Student: The target is a GIY-YIG domain-containing protein, with this sequence: MNSGIAQPGKAEPQWYLYLLECQRGTYTGITNNLAKRYQAHCTGKGARYTRANPPIALLGAEPFEDRAAASRAEYQLKQQTPSQKRRWAKQWPIQLDAH
The starting nanobody, numbered sequentially along its chain, is: QVQLVESGGGLVQAGGSLRLSCAASGFTASSYDSGWYRQAPGKEREFVAAILWVGGRTYYADSVKGRFTISRDNAKNTVYLQMNSLKPEDTAVYYCAVTIYNPSRPAGVRTYWGQGTQVTVSS

Backbone model:
């Protein structure tokens, strides 16, 4: 565990659990930078699965306070059926800065 | 604001052809992936075809390979789906999807969907 104490006012990066639509099926992962991670998957640098099966859409992303929480949720989501994963993603649409 | 307008759907006999268009507007980013999905009554939306910005690679669902062709006209920001040898099982609402991403922002990725165009293939 980190030896340091979190400093007041220091922002922690936002973590996400995300679901991608690929040509064949979906891909589940976590990241603290959705746009960079998506680009990595598209260019074959994200994962072995997406190198052969690049993403074509981001279906949804749930925010988490830290990597550990996102990782626990990732494990649970990966155990679900494709239909259940897609239903989960509909509850977590990504909102771009609309204003 | 991003807008997608699909067109080209309609009624066609089995064995016929249709060409779908998806005109995209309201963004200045040059990097975006495009795709087509379809949804038949009572079924989940399924992937049909995609064309990626990087490298321009295309991908197709097994059920449409050899019959459908996706292409893009970057000057018009328009994606096309040429559908040949149509079958009754191709009947569905077809949706255009566009994914825009900006790696400089941690959440700077979003997929936009069109409202859909009906394709009906009669036997």
């Amino acid at each position: 565990m980190n030896s340091g104490i979190a400093q007041p006012g220091k922002a922690e990066p936002q973590w996400y659990l995300y679901l991608l639509e690929c040509q064949r099926g979906t891909y589940t992962g976590i990241t603290n930078n959705l746009a960079k991670r998506y680009q990595a998957h598209c260019t074959g640098k994200g994962a072995r699965y997406t190198r052969a099966n690049p993403p074509i859409a981001l279906l949804g992303a749930e925010p988490f306070e830290d990597r550990a929480a996102a990782s626990r949720a990732e494990y649970q989501l990966k155990q679900q059926t494709p239909s259940q994963k897609r239903r989960w993603a509909k509850q977590w649409p990504i909102q771009l800065d609309a204003h | 604001q991003v807008q997608l307008v699909e067109s080209g759907g309609g009624l066609v006999q089995a064995g016929g052809s249709l060409r779908l268009s998806c005109a995209a507007s309201g963004f200045t980013a040059s990097s975006y992936d495009s795709g087509w999905y379809r949804q038949a009554p009572g079924k989940e939306r399924e992937f049909v075809a995609a064309i990626l910005w990087v490298g321009g690679r295309t991908y197709y669902a097994d059920s449409v390979k050899g019959r459908f062709t996706i292409s893009r006209d970057n000057a018009k920001n328009t994606v096309y789906l040429q559908m040949n040898s149509l079958k009754p099982e191709d009947t569905a609402v077809y949706y255009c999807a566009v994914t825009i991403y900006n790696p400089s922002r941690p959440a700077g990725v979003r997929t936009y969907w069109g409202q859909g165009t009906q394709v009906t293939v009669s036997s």

Tutor: Every structure and outcome here is a computational prediction, not a laboratory measurement.

Student: What does Arg105→Gly + Pro106→Asp do to the nanobody?

Tutor: It gives a predicted loss. Neither the starting design nor this variant settles convincingly on the target, so contacts cannot explain these CDR3 substitutions. The starting design remains the baseline.

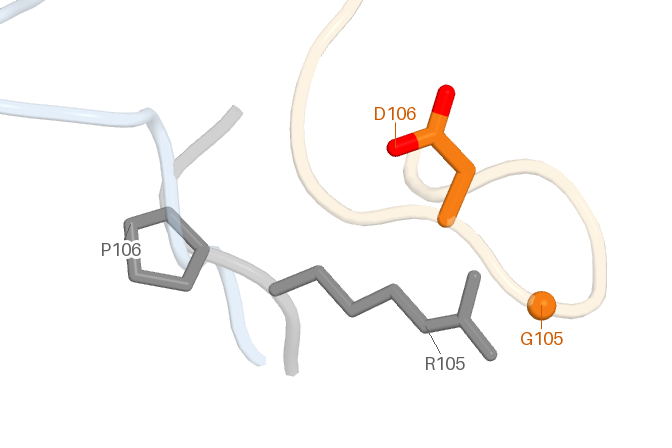
Arg105→Gly + Pro106→Asp, with the old binder overlaid on the new pose, old side chains gray and new ones orange; target residues, blue in close-ups, are too distant to appear. Each close-up shows one of several predicted models, with close polar atoms joined by dashes; only those that persist from model to model count as bonds in the text.

Student: What about Asp33→Tyr + Leu52→Ile + Thr111→Tyr?

Tutor: By the model, that variant is less likely to bind. It adds aromatic rings to CDR1 and CDR3 and alters branching in CDR2, but its placement stays uncertain.

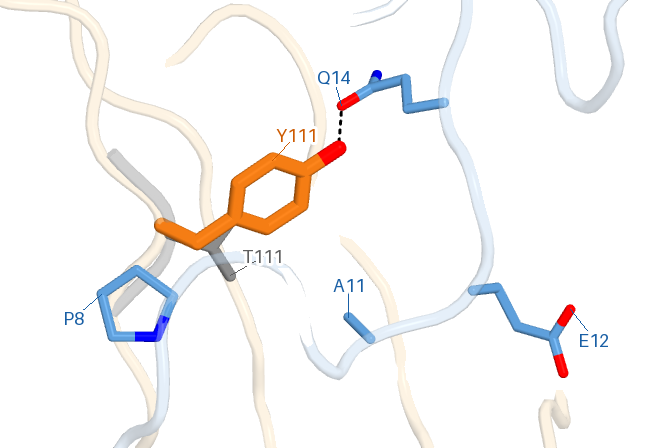
Thr111→Tyr, with the old binder overlaid on the new pose, beside target Pro8, Ala11, Glu12 and Gln14.

Student: And Arg110→Thr + Thr111→Met?

Tutor: Another predicted loss. CDR3 gives up a positive charge and gains a flexible hydrophobic side chain, with no reliable interface to show why that fares worse.

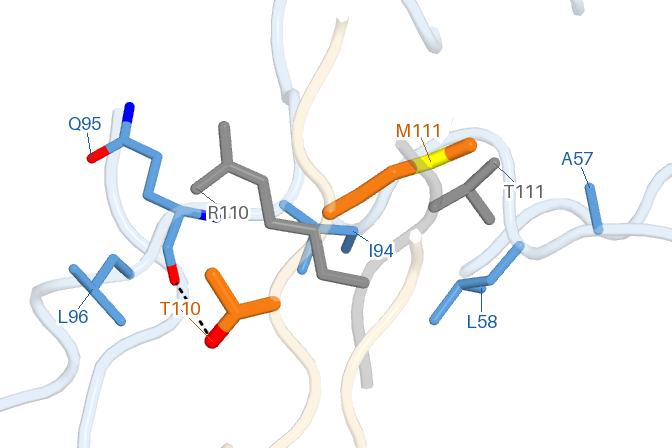
Arg110→Thr + Thr111→Met with target Ala57, Leu58, Ile94, Gln95 and Leu96.

Student: How does Tyr59→Asn + Tyr101→His + Ala107→Ser fare?

Tutor: It is less likely to bind than the starting design, by the model. These substitutions make CDR2 and CDR3 more polar, and the binding position remains unresolved.

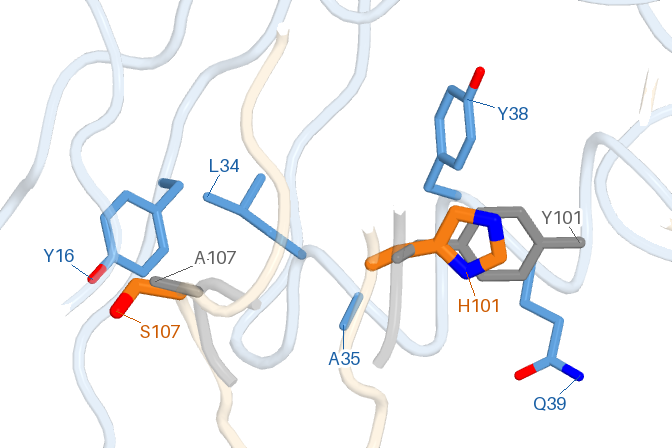
Tyr101→His + Ala107→Ser with target Tyr16, Leu34, Ala35, Tyr38 and Gln39.

Student: What happens with Tyr59→Leu + Tyr101→Ile + Arg110→Tyr?

Tutor: This is a predicted gain, and it becomes the baseline. A defined pose emerges: Leu59 in CDR2 rests against target Gln23 and Pro54, while in CDR3, Ile101 meets Tyr38 and Gln39 on a target helix and Tyr110 lies along the target's Ile94, Gln95 and Leu96. Burying nonpolar surface at these separate patches plausibly anchors the nanobody, though no single substitution can take the credit.

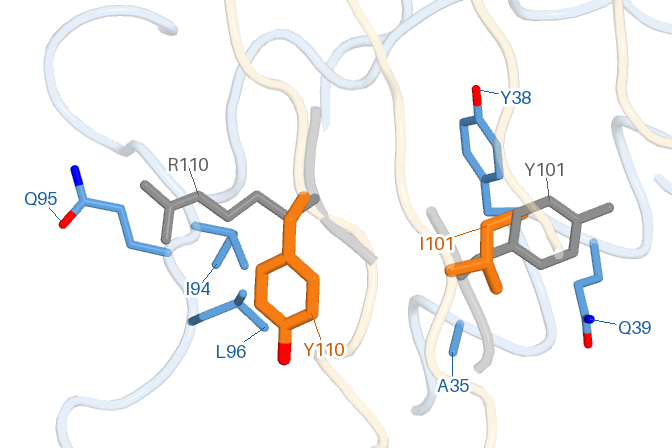
Tyr101→Ile + Arg110→Tyr with target Ala35, Tyr38, Gln39, Ile94, Gln95 and Leu96.

Student: From there, what about Thr99→Val + Ala107→Gly + Tyr110→Lys?

Tutor: The predicted loss is large, and the pose becomes unreliable. In the baseline, Thr99 touches target Tyr38 and hydrogen-bonds to the backbone of target Ile56, while Ala107 sits against target Tyr16. Valine lacks the hydroxyl, glycine lacks the methyl, and lysine puts a charge where a ring meets mostly hydrophobic neighbours. Any of these could be responsible.

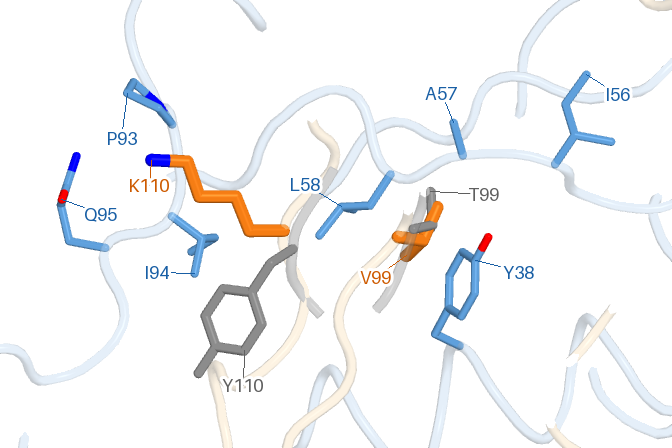
Thr99→Val + Tyr110→Lys with target Tyr38, Ile56, Ala57, Leu58, Ile94 and Gln95.

Student: And Gly108→Ala + Tyr110→Phe?

Tutor: The model makes it much less likely to bind, again without a dependable pose. Baseline Gly108 only grazes target Ala35, but a methyl could crowd that spot or restrict the loop's backbone. Phenylalanine keeps the ring at 110 and drops its hydroxyl. The two effects cannot be separated.

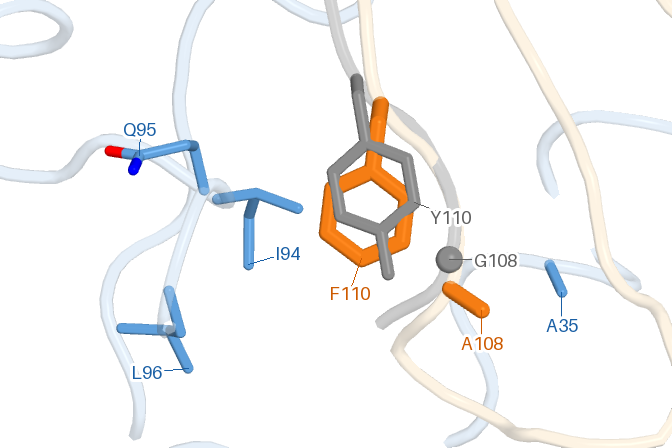
Gly108→Ala + Tyr110→Phe with target Ala35, Ile94, Gln95 and Leu96.

Student: What comes of Asp33→His + Arg105→Glu + Tyr110→Leu?

Tutor: A predicted loss. His33 in CDR1 leans on target Tyr38 without the hydrogen bond that aspartate makes. Reversing the charge at 105 removes a salt bridge to target Asp97, leaving faint contact with the target's Asn33 and Ala35. Leu110 reaches only Leu96 of the stretch that tyrosine covers. Each substitution gives something up, so all may contribute.

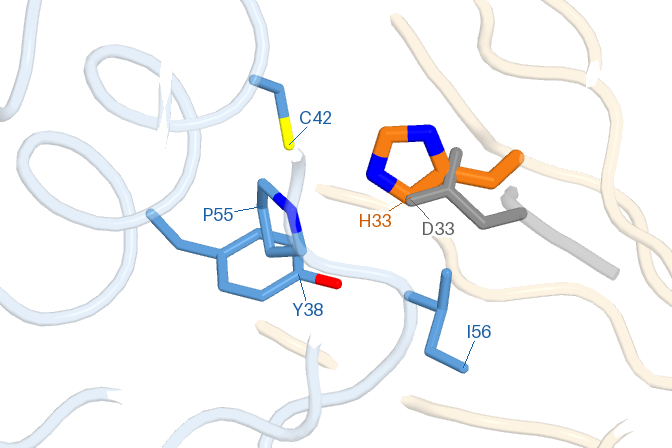
Asp33→His with target Tyr38, Cys42, Pro55 and Ile56.

Student: How about Gly55→Asp + Tyr112→Asn?

Tutor: That brings a large predicted gain and a new baseline. In CDR3, Tyr112 simply lies against target Leu96, whereas Asn112 hydrogen-bonds to that residue's backbone and touches target Gln95. A short amide suits an exposed backbone, making this the likelier cause, though it is not isolated. Position 55 in CDR2 has no lasting target contact either way.

Elsewhere, binder Val2, Phe47 and Thr99 pick up target Leu96, Glu21 and Ala57, respectively. Binder Arg57 eases away from target Pro54, and Thr99 loses its bond to target Ile56.

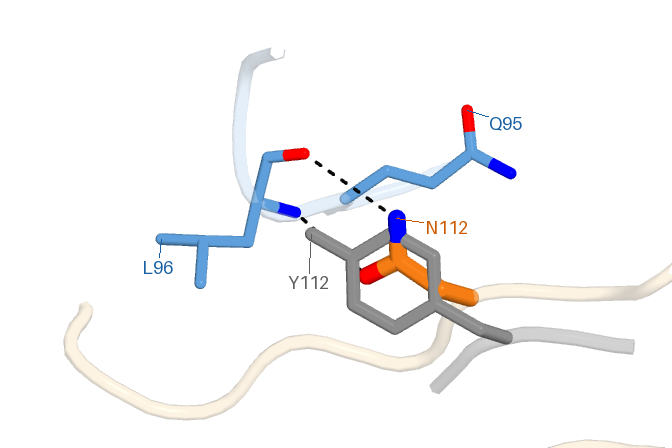
Tyr112→Asn with target Gln95 and Leu96.

Student: What does Arg57→Ile + Tyr110→Phe do?

Tutor: It is far less likely to bind, by the model. Arg57 in CDR2 only brushes target Pro54, and isoleucine makes no consistent contact. Phe110 keeps target Leu96 but loses Ile94 and Gln95. Binder Phe47, Ile101 and Ala107 also lose contacts, which suggests a wider shift that Arg105's regained salt bridge to target Asp97 does not offset.

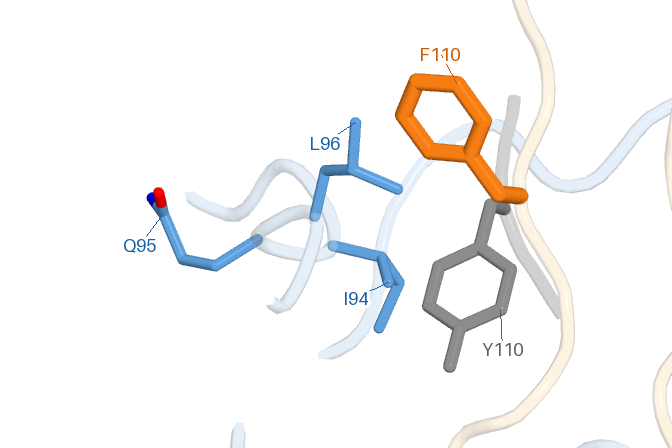
Tyr110→Phe with target Ile94, Gln95 and Leu96.

Student: And Ala107→Ser + Tyr110→Phe?

Tutor: The result is a predicted loss. Alanine's packing against target Tyr16 gives way to serine's glancing contact with Tyr16, Leu34 and Ile94, a hydrophobic setting that may suit a hydroxyl poorly. Phe110 holds target Ile94 and Leu96 but misses Gln95. Every variant with Phe110 so far loses, hinting that tyrosine's hydroxyl matters, although another substitution always accompanies it.

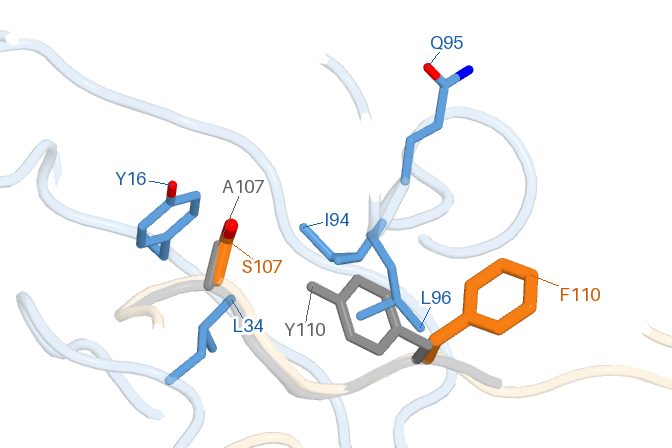
Ala107→Ser + Tyr110→Phe with target Tyr16, Leu34, Ile94, Gln95 and Leu96.

Student: What about Ile100→Arg + Asn112→Gly?

Tutor: Here the predicted loss is large. Ile100 only skims target Leu96, and arginine finds no regular partner. Gly112 gives up both the contact with target Gln95 and the hydrogen bond to Leu96. Neighbouring Thr111 also loses its backbone bond to target Ile94, so this end of CDR3 appears to loosen, despite some new contacts from binder Thr99 and Ile101.

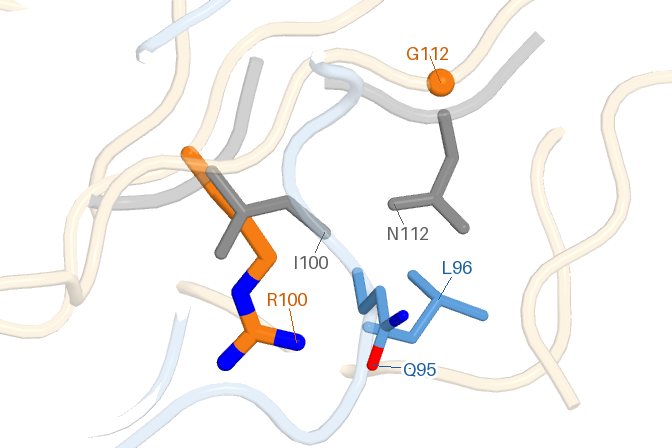
Ile100→Arg + Asn112→Gly with target Gln95 and Leu96.

Student: How does Ser31→Asn + Asp33→Asn turn out?

Tutor: The model finds it more likely to bind, so it becomes the baseline. Binder Asn33 keeps the hydrogen bond to target Tyr38, adds bonds to the backbone of target Pro55 and Ile56, and nestles against Ile56. Unlike charged aspartate, asparagine can donate hydrogen bonds to backbone carbonyls, which probably explains this. Position 31, also in CDR1, stays clear of the target, though an indirect effect is possible. Binder Val54 now meets target Cys42 too.

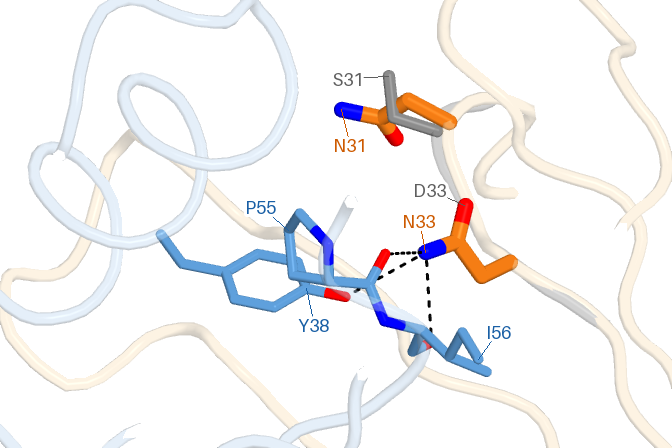
Ser31→Asn + Asp33→Asn with target Tyr38, Pro55 and Ile56.

Student: What follows from Thr28→Leu + Val109→Tyr?

Tutor: A large predicted loss, with no trustworthy pose left. Thr28 in CDR1 has no persistent contact, but Val109 in CDR3 fits among target Leu34, Ala35, Tyr38 and Leu58. That hydrophobic hollow is probably too tight for tyrosine, making 109 the main suspect.

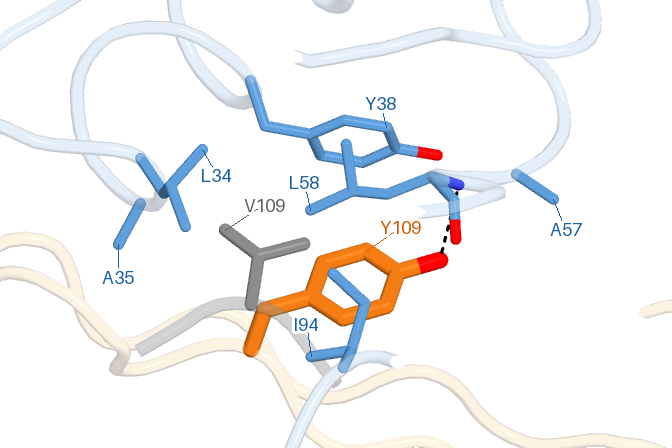
Val109→Tyr with target Leu34, Ala35, Tyr38, Ala57, Leu58 and Ile94.

Student: And Thr99→Glu + Ile101→Leu + Pro106→Asn?

Tutor: By the model, binding becomes much less likely. The new contacts alone do not explain it. Glu99 keeps threonine's contacts with target Tyr38 and Ala57 and adds hydrogen bonds to Tyr38 and the Leu58 backbone. Leu101 moves from target Tyr38 to Gln39. Asn106 retains proline's backbone bonds to target Leu34 and Ala35 and adds bonds to the Gln14 and Leu34 backbone.

However, binder Asn33 loses its bond to target Tyr38, and framework Val2 and Tyr37 lose packing. Perhaps Glu99 competes for Tyr38, or its charge is costly to bury.

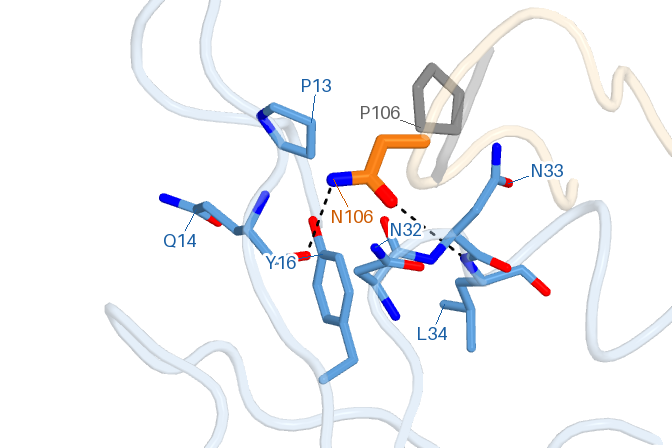
Pro106→Asn with target Pro13, Gln14, Tyr16, Asn32, Asn33 and Leu34.

Student: What does Arg57→Ile + Leu59→Glu give?

Tutor: It gives a large predicted loss and leaves the placement uncertain. Baseline Leu59 sits against target Gln23, Pro54 and Ile56, a largely nonpolar patch that should suit a carboxylate poorly. Arg57 hardly reaches target Pro54, yet both variants carrying Ile57 lose heavily, so that substitution may matter too.

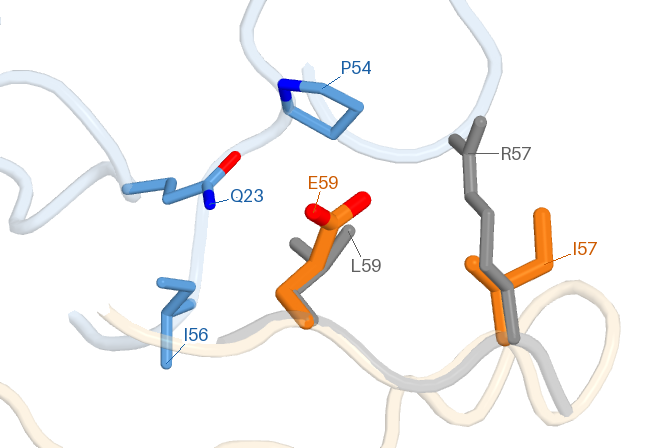
Arg57→Ile + Leu59→Glu with target Gln23, Pro54 and Ile56.

Student: And Ile101→Leu + Pro106→Gly?

Tutor: That is a predicted gain, and it takes over as the baseline. Leu101 trades target Tyr38 for Ala35 and Gln39. Gly106 gives up proline's contact with the target's Asn33 and its backbone bonds to Leu34 and Ala35. Meanwhile, binder Thr99 bonds to the backbone of target Leu58, Pro103 reaches target Ala35, and Ala107 shifts from target Tyr16 to Ile94.

A more flexible CDR3 may settle better, though neither substitution is isolated. Since Leu101 appears here too, the earlier loss with it more likely involves Glu99 or Asn106.

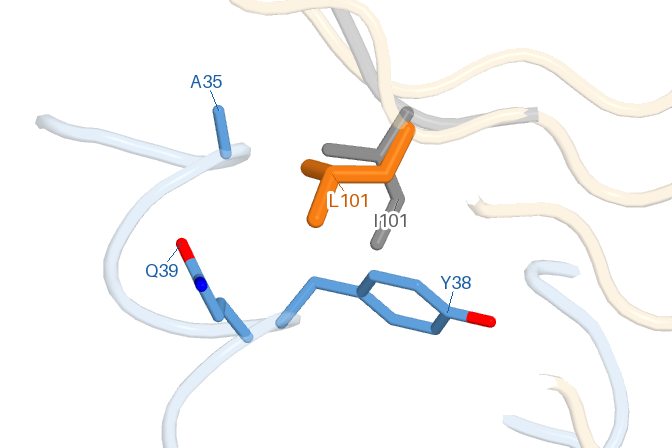
Ile101→Leu with target Ala35, Tyr38 and Gln39.

Student: Which design is best overall?

Tutor: This last baseline, which has a confidently modelled interface and a large predicted gain over the start. It carries Ser31→Asn + Asp33→Asn + Gly55→Asp + Tyr59→Leu + Tyr101→Leu + Pro106→Gly + Arg110→Tyr + Tyr112→Asn, and its sequence is: QVQLVESGGGLVQAGGSLRLSCAASGFTASNYNSGWYRQAPGKEREFVAAILWVDGRTLYADSVKGRFTISRDNAKNTVYLQMNSLKPEDTAVYYCAVTILNPSRGAGVYTNWGQGTQVTVSS

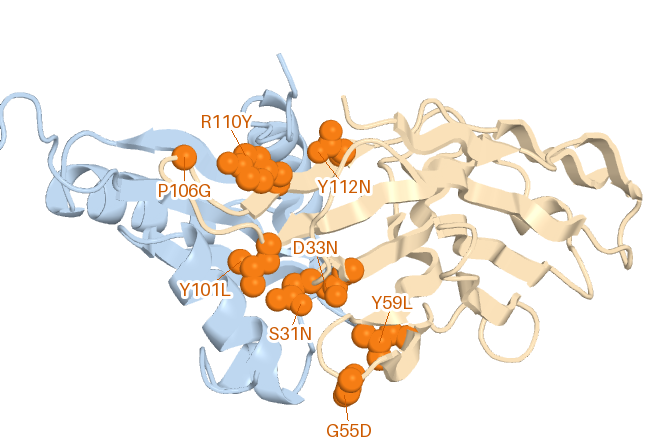
The final complex, with the target pale blue, the binder pale orange and side chains that differ from the start as orange spheres.

Student: So what does this target want from a binder?

Tutor: The predictions favor fitted nonpolar side chains combined with neutral groups that hydrogen-bond to the target's backbone. In CDR3, that means compact Val109 among target Leu34, Ala35, Tyr38 and Leu58, aliphatic Leu101 against the helix, and Tyr110 along target Ile94 to Leu96. Binder Thr99 and Thr111 bond to the backbone of target Leu58, and Asn112 to that of Leu96.

Around target Ile56, they favor an amide at binder position 33, which also bonds to target Tyr38, and a hydrophobic residue at 59, supported by Phe47, Ala50 and Leu52. Binder Trp53 and Val54 cover target Cys42, and framework Glu44 pairs with target Arg87.

Because the substitutions come in groups, the warnings are inferences. The predictions argue against bulk at binder positions 108 and 109, charge at 59, 99 or 110, isoleucine at 57, and giving up either the tyrosine at 110 or the amide at 112.